The starting design was a 63-residue, three-helix minibinder directed against a tail assembly chaperone.

Target sequence: MALLSKDQINSADDRKWEDVDVPEWHGEVRLLGLTGTERDAYEASFILLGPKGNPIGRNLKDIRAKLLVKCLVDENFERIYTDAETKDVGKKSGAVIDRLYDKAKALSGISEDAAAAKAGNSERGQNEGSTSDSPPTSD

Starting binder sequence: SDRELYLEEFEKMYEILKKEYSNEEIIDILEFLVEKAEKDEDEDGLYYYVLKNFYEEVRRILQ

The predicted pose of the binder on its target:
């Protein structure tokens, strides 16, 4: 068995996504897992640095909504919220936000440990039968 | 709750700060964080409220 080439890696469709029923909103939403770069940026965005440049803590404000604005996409896999609209998502039901957040974390491969831990175990498993598409636009 | 989550994180931050900074520096750092949070808050303001109360408690203890 040969190792993957660069071209095979670059063309592989490896992003997970899921359409999630939201009865409270009378419809479905689509969640697209973050890329590795997006996940790293998301997690790094919480770090507070002290005057010496060392980590002193984390800003956990709106961590759930901050993830969801990056993961909520339309039928063309384009984001439907911008980062500036995080507060709009944060105003929705906390129970719905928690459910979607847990799914978005699982799709993005984000660890459940640390102070942000929740009972956010997605029981959806691996989406073995789900459709998996590349984002339609990636410039 | 989000209130508990924020407070737990602030307590961890304070333990780190105590190891590395003087009391006066700790107060200045927390004051800066409160000011930044105030500029970033919307009308709900829970993060700002919890952080501001935490800052005021720490200032009272350290002064």
């Amino acid at each position: 068995m040969a190792l993957l080439s660069k071209d095979q890696i670059n063309s592989a469709d490896d992003r997970k996504w899921e359409d999630v029923d939201v009865p409270e909103w009378h419809g479905e939403v689509r969640l697209l897992g973050l890329t590795g770069t997006e996940r790293d940026a998301y997690e790094a965005s919480f770090i507070l640095l002290g005057p010496k440049g060392n980590p002193i803590g984390r800003n956990l404000k709106d961590i759930r909504a901050k993830l969801l604005v990056k993961c909520l996409v339309d039928e063309n896999f384009e984001r439907i919220y911008t980062d500036a609209e995080t507060k709009d998502v944060g105003k929705k039901s906390g129970a719905v936000i928690d459910r979607l957040y847990d799914k978005a974390k699982a799709l993005s491969g984000i660890s459940e440990d640390a102070a942000a831990a929740k009972a956010g175990n997605s029981e959806r498993g691996q989406n073995e039968g789900s459709t998996s598409d590349s984002p339609p636009t990636s410039d | 709750s989000d209130r508990e989550l924020y407070l737990e994180e602030f307590e961890k931050m304070y333990e780190i700060l105590k190891k590395e900074y003087s009391n006066e520096e700790i107060i200045d750092i927390l004051e800066f964080l409160v000011e930044k949070a105030e500029k970033d808050e919307d009308e709900d303001g829970l993060y700002y409220y919890v952080l501001k109360n935490f800052y005021e408690e720490v200032r009272r203890i350290l002064q």

The binder's first helix lay along the target's Ile56 to Arg64 stretch. Binder Asp2 and Glu9 formed salt bridges with target Arg64 and Arg58, Leu5 and Tyr6 rested on target Leu60, and Met13, Ile16 and Leu17 gathered around target Ile56. Binder Glu20 and Tyr21 met the target loop spanning Pro51 to Asn54. From the second helix, Ile29 and Leu33 touched target Pro51 and Leu48, while binder Glu41 and Tyr47 lay against target Lys61. All structures and binding outcomes described here came from computational prediction, not measurement.

## Variant 1

Aspartate in place of both Glu9 and Glu20, with methionine in place of Tyr21, sharply decreased predicted affinity. No reliable pose emerged. The shorter acids may have fallen short of target Arg58 and Asn54, and methionine lacked the hydroxyl with which Tyr21 could hydrogen-bond to target Asn54.

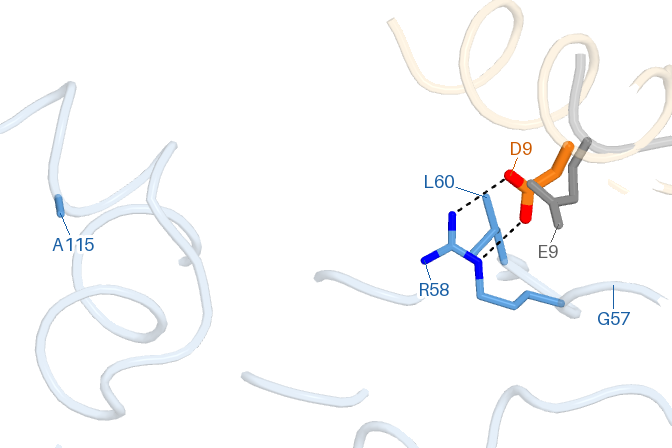
Aspartate in place of Glu9 near target Arg58 and Leu60, with the old side chain gray, the new one orange and target residues blue. In every panel, a dashed line is a polar contact in that particular model; the text goes by what most predictions agree on, which may be fewer bonds.

## Variant 2

Aspartate in place of Tyr6 and glutamine in place of Tyr47 were predicted to weaken binding greatly, and the binder could not be placed with confidence. Both tyrosines had packed against target Lys61, with Tyr6 also covering Leu60 and Tyr47 hydrogen-bonding to Asn59. Smaller polar groups probably could not replace those broad aromatic surfaces.

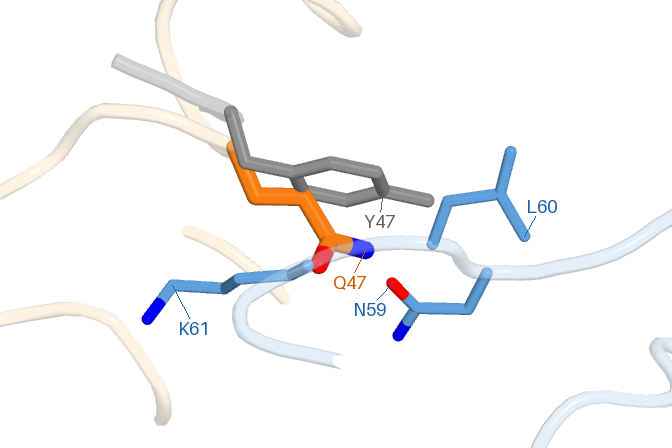
Glutamine in place of Tyr47, overlaid on the earlier pose, with target Asn59, Leu60 and Lys61.

## Variant 3

With leucine in place of Ile16 and glutamate in place of Asp42, predicted affinity decreased. Ile16 had packed on target Ile56, whereas leucine only grazed it, suggesting that side-chain shape mattered as well as hydrophobicity. Binder loop position 42 made no lasting contact with either acid.

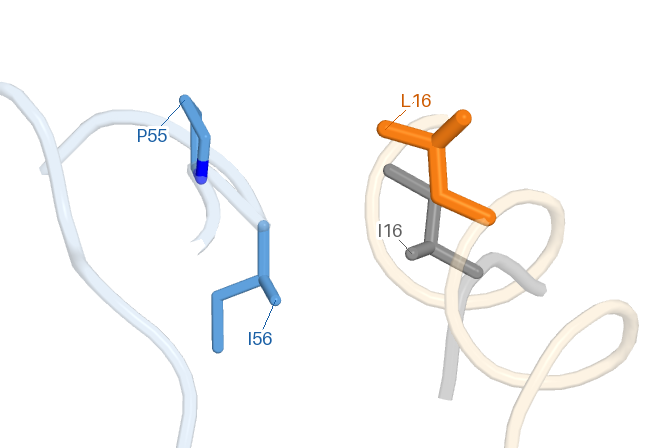
Leucine in place of Ile16 beside target Pro55 and Ile56.

## Variant 4

Tyrosine in place of Glu9, with tryptophan in place of both Tyr21 and Tyr47, was expected to reduce affinity severely. The pose became uncertain. Glu9 had engaged both the charge and the backbone of target Arg58, and a neutral ring could not keep the salt bridge. The bulkier tryptophans may also have fitted poorly.

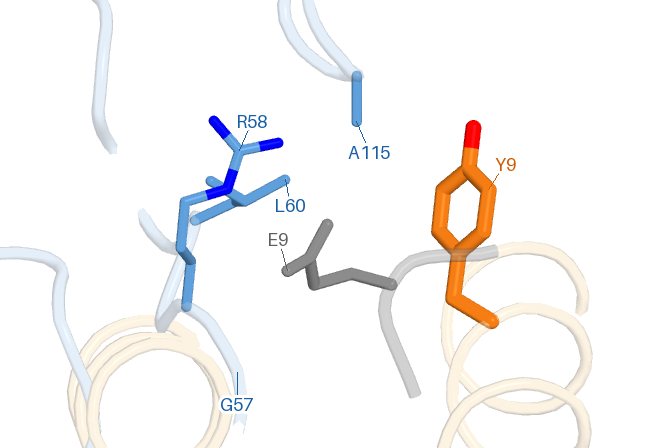
Tyrosine in place of Glu9, overlaid on the earlier pose, with target Arg58 and Leu60.

## Variant 5

Alanine in place of Asp2, isoleucine in place of Leu5 and aspartate in place of Tyr6 produced a large decrease in predicted affinity. No dependable complex was obtained. The substitutions removed the charge paired with target Arg64 and altered two residues covering target Leu60, a nonpolar side chain likely to be a poor neighbor for aspartate.

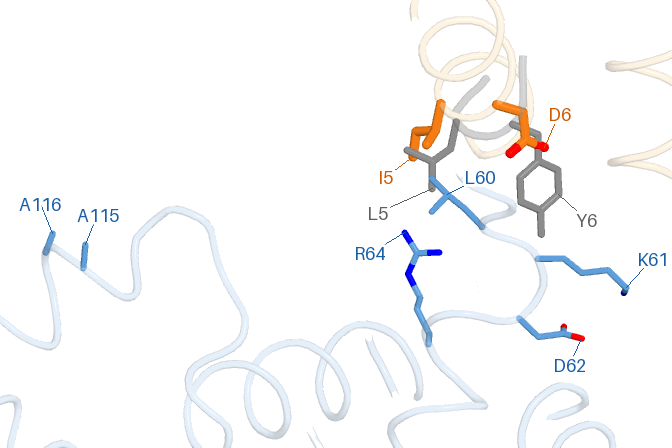
Isoleucine in place of Leu5 and aspartate in place of Tyr6, near target Leu60, Lys61 and Arg64.

## Variant 6

Tryptophan in place of both Glu20 and Tyr21, with glutamine in place of Tyr47, was predicted to weaken binding greatly. The binding mode was unresolved. All three original residues had hydrogen-bonded to target asparagines, Asn54 or Asn59. Adjacent tryptophans may have crowded the target's Pro51 loop, while glutamine offered target Lys61 less packing surface.

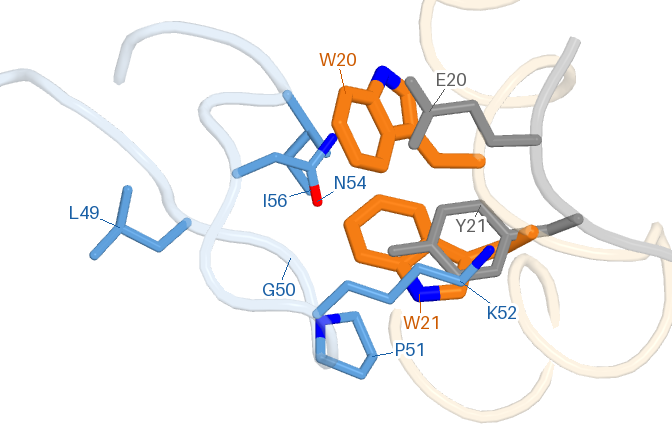
Tryptophan in place of Glu20 and Tyr21, overlaid on the earlier pose, with target Pro51, Lys52 and Asn54.

## Variant 7

Glutamate in place of Leu5 and threonine in place of Ile16 were expected to reduce affinity, and no trustworthy pose was found. The original residues had packed on target Leu60 and Ile56, respectively. A charge and a small polar group were presumably poorer partners for these hydrocarbon side chains.

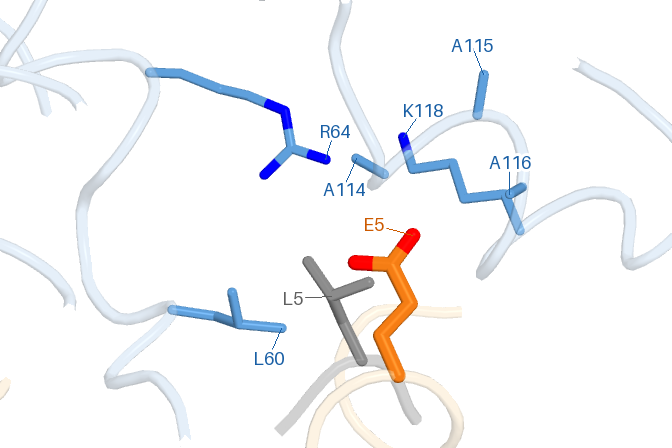
Glutamate in place of Leu5 near target Leu60, Arg64 and Ala115.

## Variant 8

With glutamate in place of Asp2 and asparagine in place of Asp40, predicted affinity decreased. The longer acid kept the salt bridge to target Arg64, and position 40, in the second helix, had no persistent contact before or after. The contacts did not explain the decline.

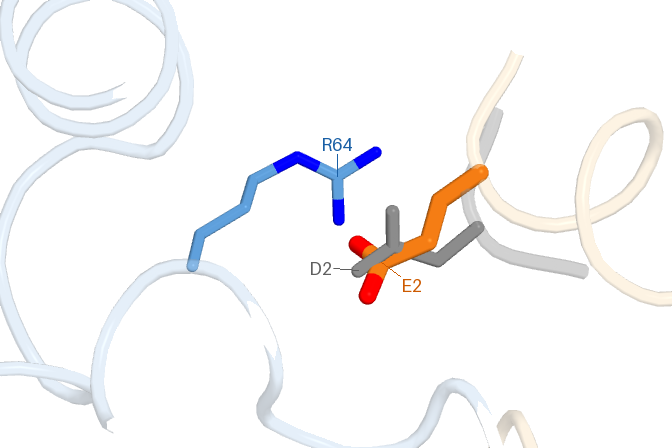
Glutamate in place of Asp2 beside target Arg64.

## Variant 9

With methionine in place of both Leu5 and Phe32, and alanine in place of Lys39, predicted affinity increased. Met5 packed on target Leu60 as leucine had, and its flexible, nonpolar chain plausibly suited that surface. Positions 32 and 39, in the second helix, remained off the interface, so no new contact accounted for the gain. All three substitutions were carried forward as the new baseline.

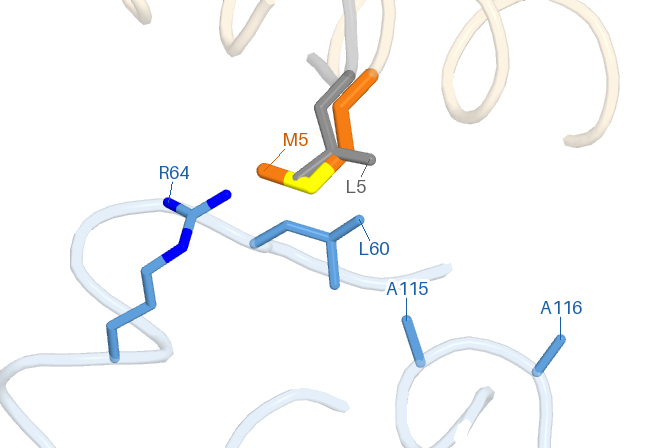
Methionine in place of Leu5 near target Leu60, Ala115 and Ala116.

## Variant 10

Leucine in place of Lys18 and alanine in place of Glu41 were predicted to strengthen binding. This came despite the loss of the packing and salt bridge that Glu41 made with target Lys61 in the baseline. Binder Asp40 gained a salt bridge to target Lys87, which may have compensated, although it also approached the like-charged target Asp62. Position 18, in the first helix, stayed clear of the target. Both substitutions joined the baseline.

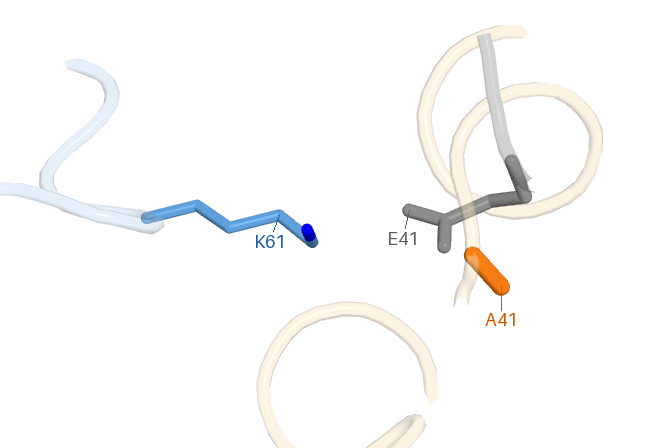
Alanine in place of Glu41 near target Lys61.

## Variant 11

Tryptophan in place of Glu9 and phenylalanine in place of Tyr21 sharply decreased predicted affinity, leaving no credible pose. Phenylalanine retained a ring that could pack on target Pro51 and Lys52, though it lacked the hydroxyl. Tryptophan was the more drastic change, putting neutral bulk where an acid had paired with target Arg58, but neither substitution was tested alone.

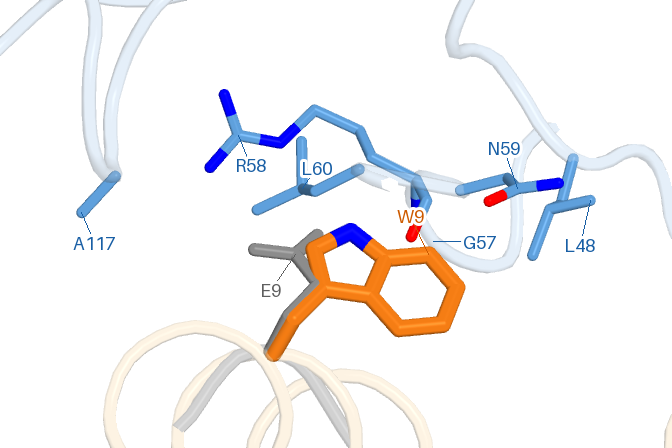
Tryptophan in place of Glu9, overlaid on the earlier pose, with target Arg58, Asn59 and Leu60.

## Variant 12

Tyrosine in place of Glu8 and lysine in place of Tyr14 were expected to enhance affinity. Neither first-helix position had been in regular contact with the target, and Lys14 remained apart, but Tyr8 packed on target Ala114, Ala115 and Lys118. Binder Glu4 and Met5 also gained packing on target Ala119 and Ala115. This wider coverage of an alanine-rich helix may have outweighed two costs: Glu9 lost its hydrogen bond to the target Arg58 backbone and came near the like-charged target Asp113. The pair was kept in the baseline.

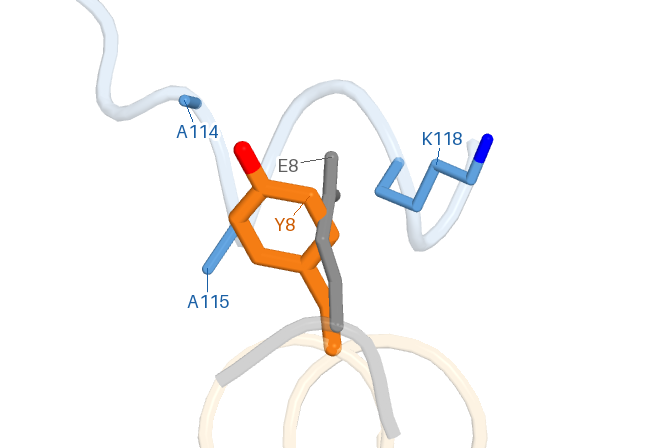
Tyrosine in place of Glu8 with target Ala114, Ala115 and Lys118.

## Variant 13

Arginine in place of Glu4, asparagine in place of Tyr21 and glutamine in place of Asp44 were predicted to weaken binding greatly. Arg4 packed on target Asp139 instead of Ala119, and Met5 and Tyr8 lost part of their contact with the alanine-rich helix. Asn21 merely brushed target Lys52, giving up the tyrosine's contacts with target Pro51 and Asn54, and Gln44 lost a faint contact with target Lys61. A new backbone hydrogen bond between binder Asp40 and target Lys87 apparently did not make up for these losses.

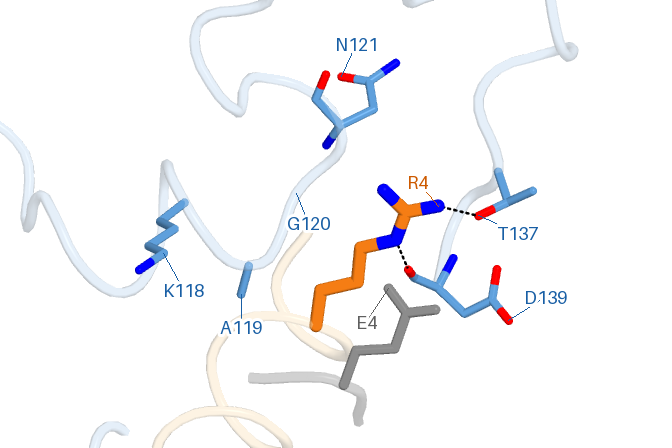
Arginine in place of Glu4 with target Lys118, Ala119 and Asp139.

## Variant 14

Leucine in place of Glu43 and isoleucine in place of Asp44 caused a steep fall in predicted affinity, with no well-defined pose. These loop acids had made only glancing contact with target Lys91 and Lys61, too little to explain so large an effect. They may have provided longer-range attraction or supported the shape of the binder's loop.

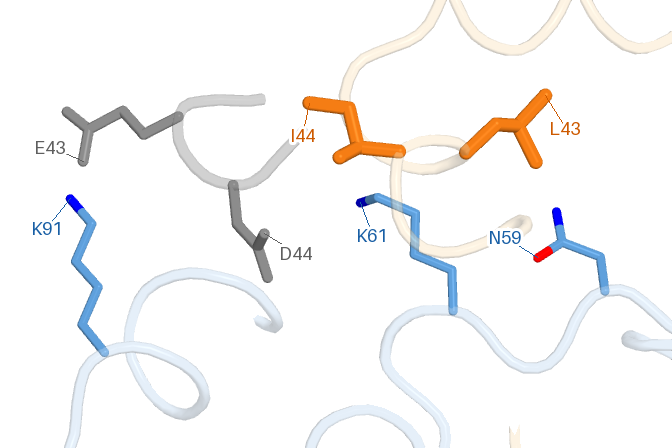
Leucine in place of Glu43 and isoleucine in place of Asp44, overlaid on the earlier pose, with target Lys61 and Lys91.

## Variant 15

Methionine in place of Glu4, leucine in place of Glu9 and alanine in place of Tyr47 were expected to reduce affinity severely. The binder's placement was uncertain. Methionine could in principle still have packed on target Ala119, but leucine could not form a salt bridge with target Arg58, and alanine removed the ring lying against target Asn59 and Lys61.

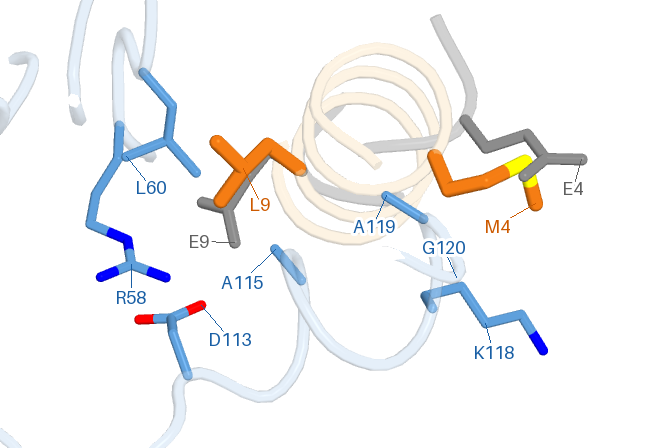
Methionine in place of Glu4 and leucine in place of Glu9, overlaid on the earlier pose, with target Arg58, Leu60 and Ala119.

## Variant 16

With isoleucine in place of Met13 and histidine in place of both Leu33 and Tyr47, predicted affinity decreased sharply. No convincing pose was obtained. Branched isoleucine may have met target Ile56 less well than flexible methionine. Histidine was more polar than the leucine facing target Leu48 and smaller than the tyrosine facing target Asn59 and Lys61.

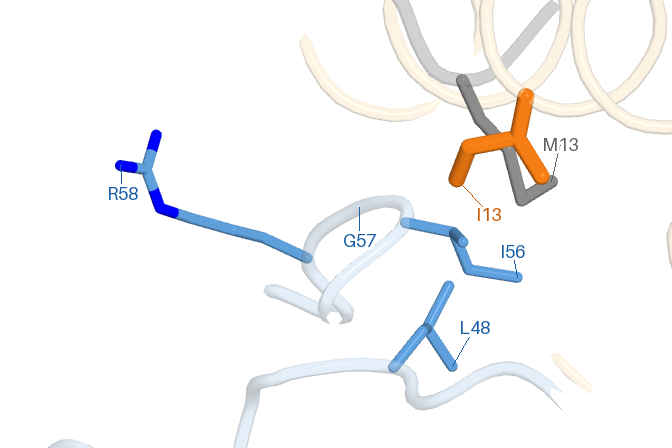
Isoleucine in place of Met13 near target Leu48 and Ile56.

## Variant 17

Aspartate in place of Glu9, valine in place of Leu33 and tryptophan in place of Tyr47 were predicted to weaken binding greatly, and the pose was again unreliable. Each substitution kept the chemical class but changed the size. Aspartate and valine may have lacked the reach for target Arg58 and Leu48, while tryptophan may have been too large beside target Asn59 and Lys61.

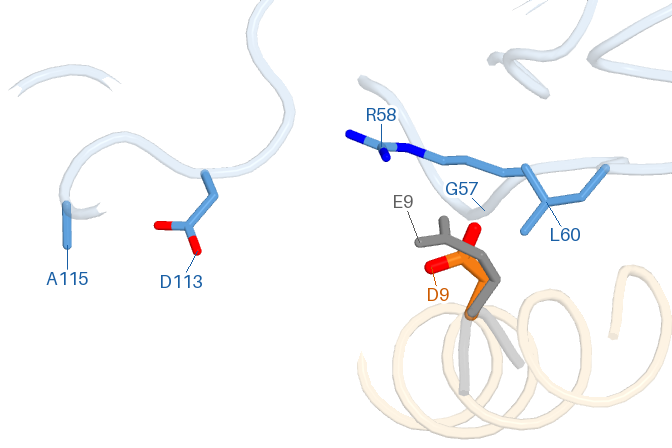
Aspartate in place of Glu9 near target Arg58, Leu60 and Asp113.

## Variant 18

Glutamate in place of Asp2, arginine in place of Glu4 and tryptophan in place of Glu20 were expected to reduce affinity severely. Glu2 kept the salt bridge to target Arg64 and added packing there. Trp20 retained the backbone hydrogen bond to target Lys52 but exchanged a hydrogen bond to target Asn54 for packing. Binder Met5 gained contact with target Ile63, and Tyr21 a hydrogen bond to the target Lys52 backbone. However, Arg4 left target Ala119, Met5 left target Ala115 and Ala116, and Tyr8 left target Ala114. As in variant 13, retreat from that helix was a plausible cause.

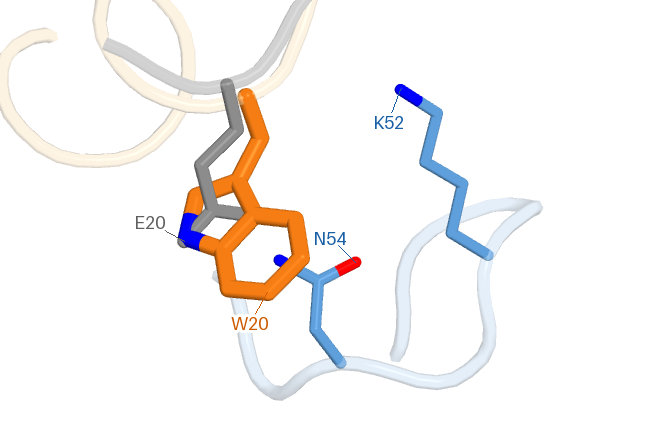
Tryptophan in place of Glu20 with target Lys52 and Asn54.

## Final design and interface requirements

Variant 12 was the best design overall, with a confidently modelled interface and much higher predicted affinity than the start. It carried the new binder residues Met5, Tyr8, Lys14, Leu18, Met32, Ala39 and Ala41.

Final binder sequence: SDREMYLYEFEKMKEILLKEYSNEEIIDILEMLVEKAEADADEDGLYYYVLKNFYEEVRRILQ

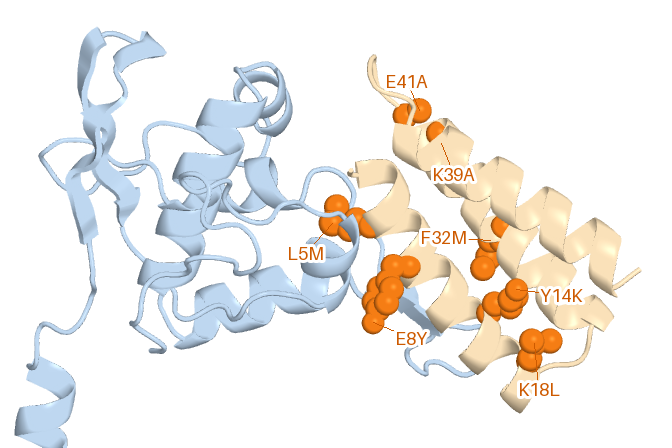
The final complex, with the target pale blue, the binder pale orange and side chains differing from the start shown as orange spheres.

Because substitutions were always combined, preferences at individual positions remained inferences. The predictions favored a nonpolar core, with binder Met5 and Tyr6 on target Leu60, Met13, Ile16 and Leu17 around target Ile56, and Ile29 and Leu33 on target Pro51 and Leu48. They also favored covering the target helix from Ala114 to Ala119 with Glu4, Met5 and an aromatic ring at position 8.

Around that core, the predictions favored binder Asp2 opposite target Arg64, the full reach and charge of Glu9 opposite Arg58, and Glu20 hydrogen-bonded to Asn54. Tyrosine was preferred at binder position 21, against target Pro51, Lys52 and Asn54, and at position 47, against target Asn59 and Lys61. Every variant that replaced Glu9, Glu20, Tyr21 or Tyr47 had far lower predicted affinity, even when the replacements were chemically similar. The predictions also argued against polar residues on the nonpolar core, arginine at binder position 4, and hydrophobic residues in place of the loop acids Glu43 and Asp44.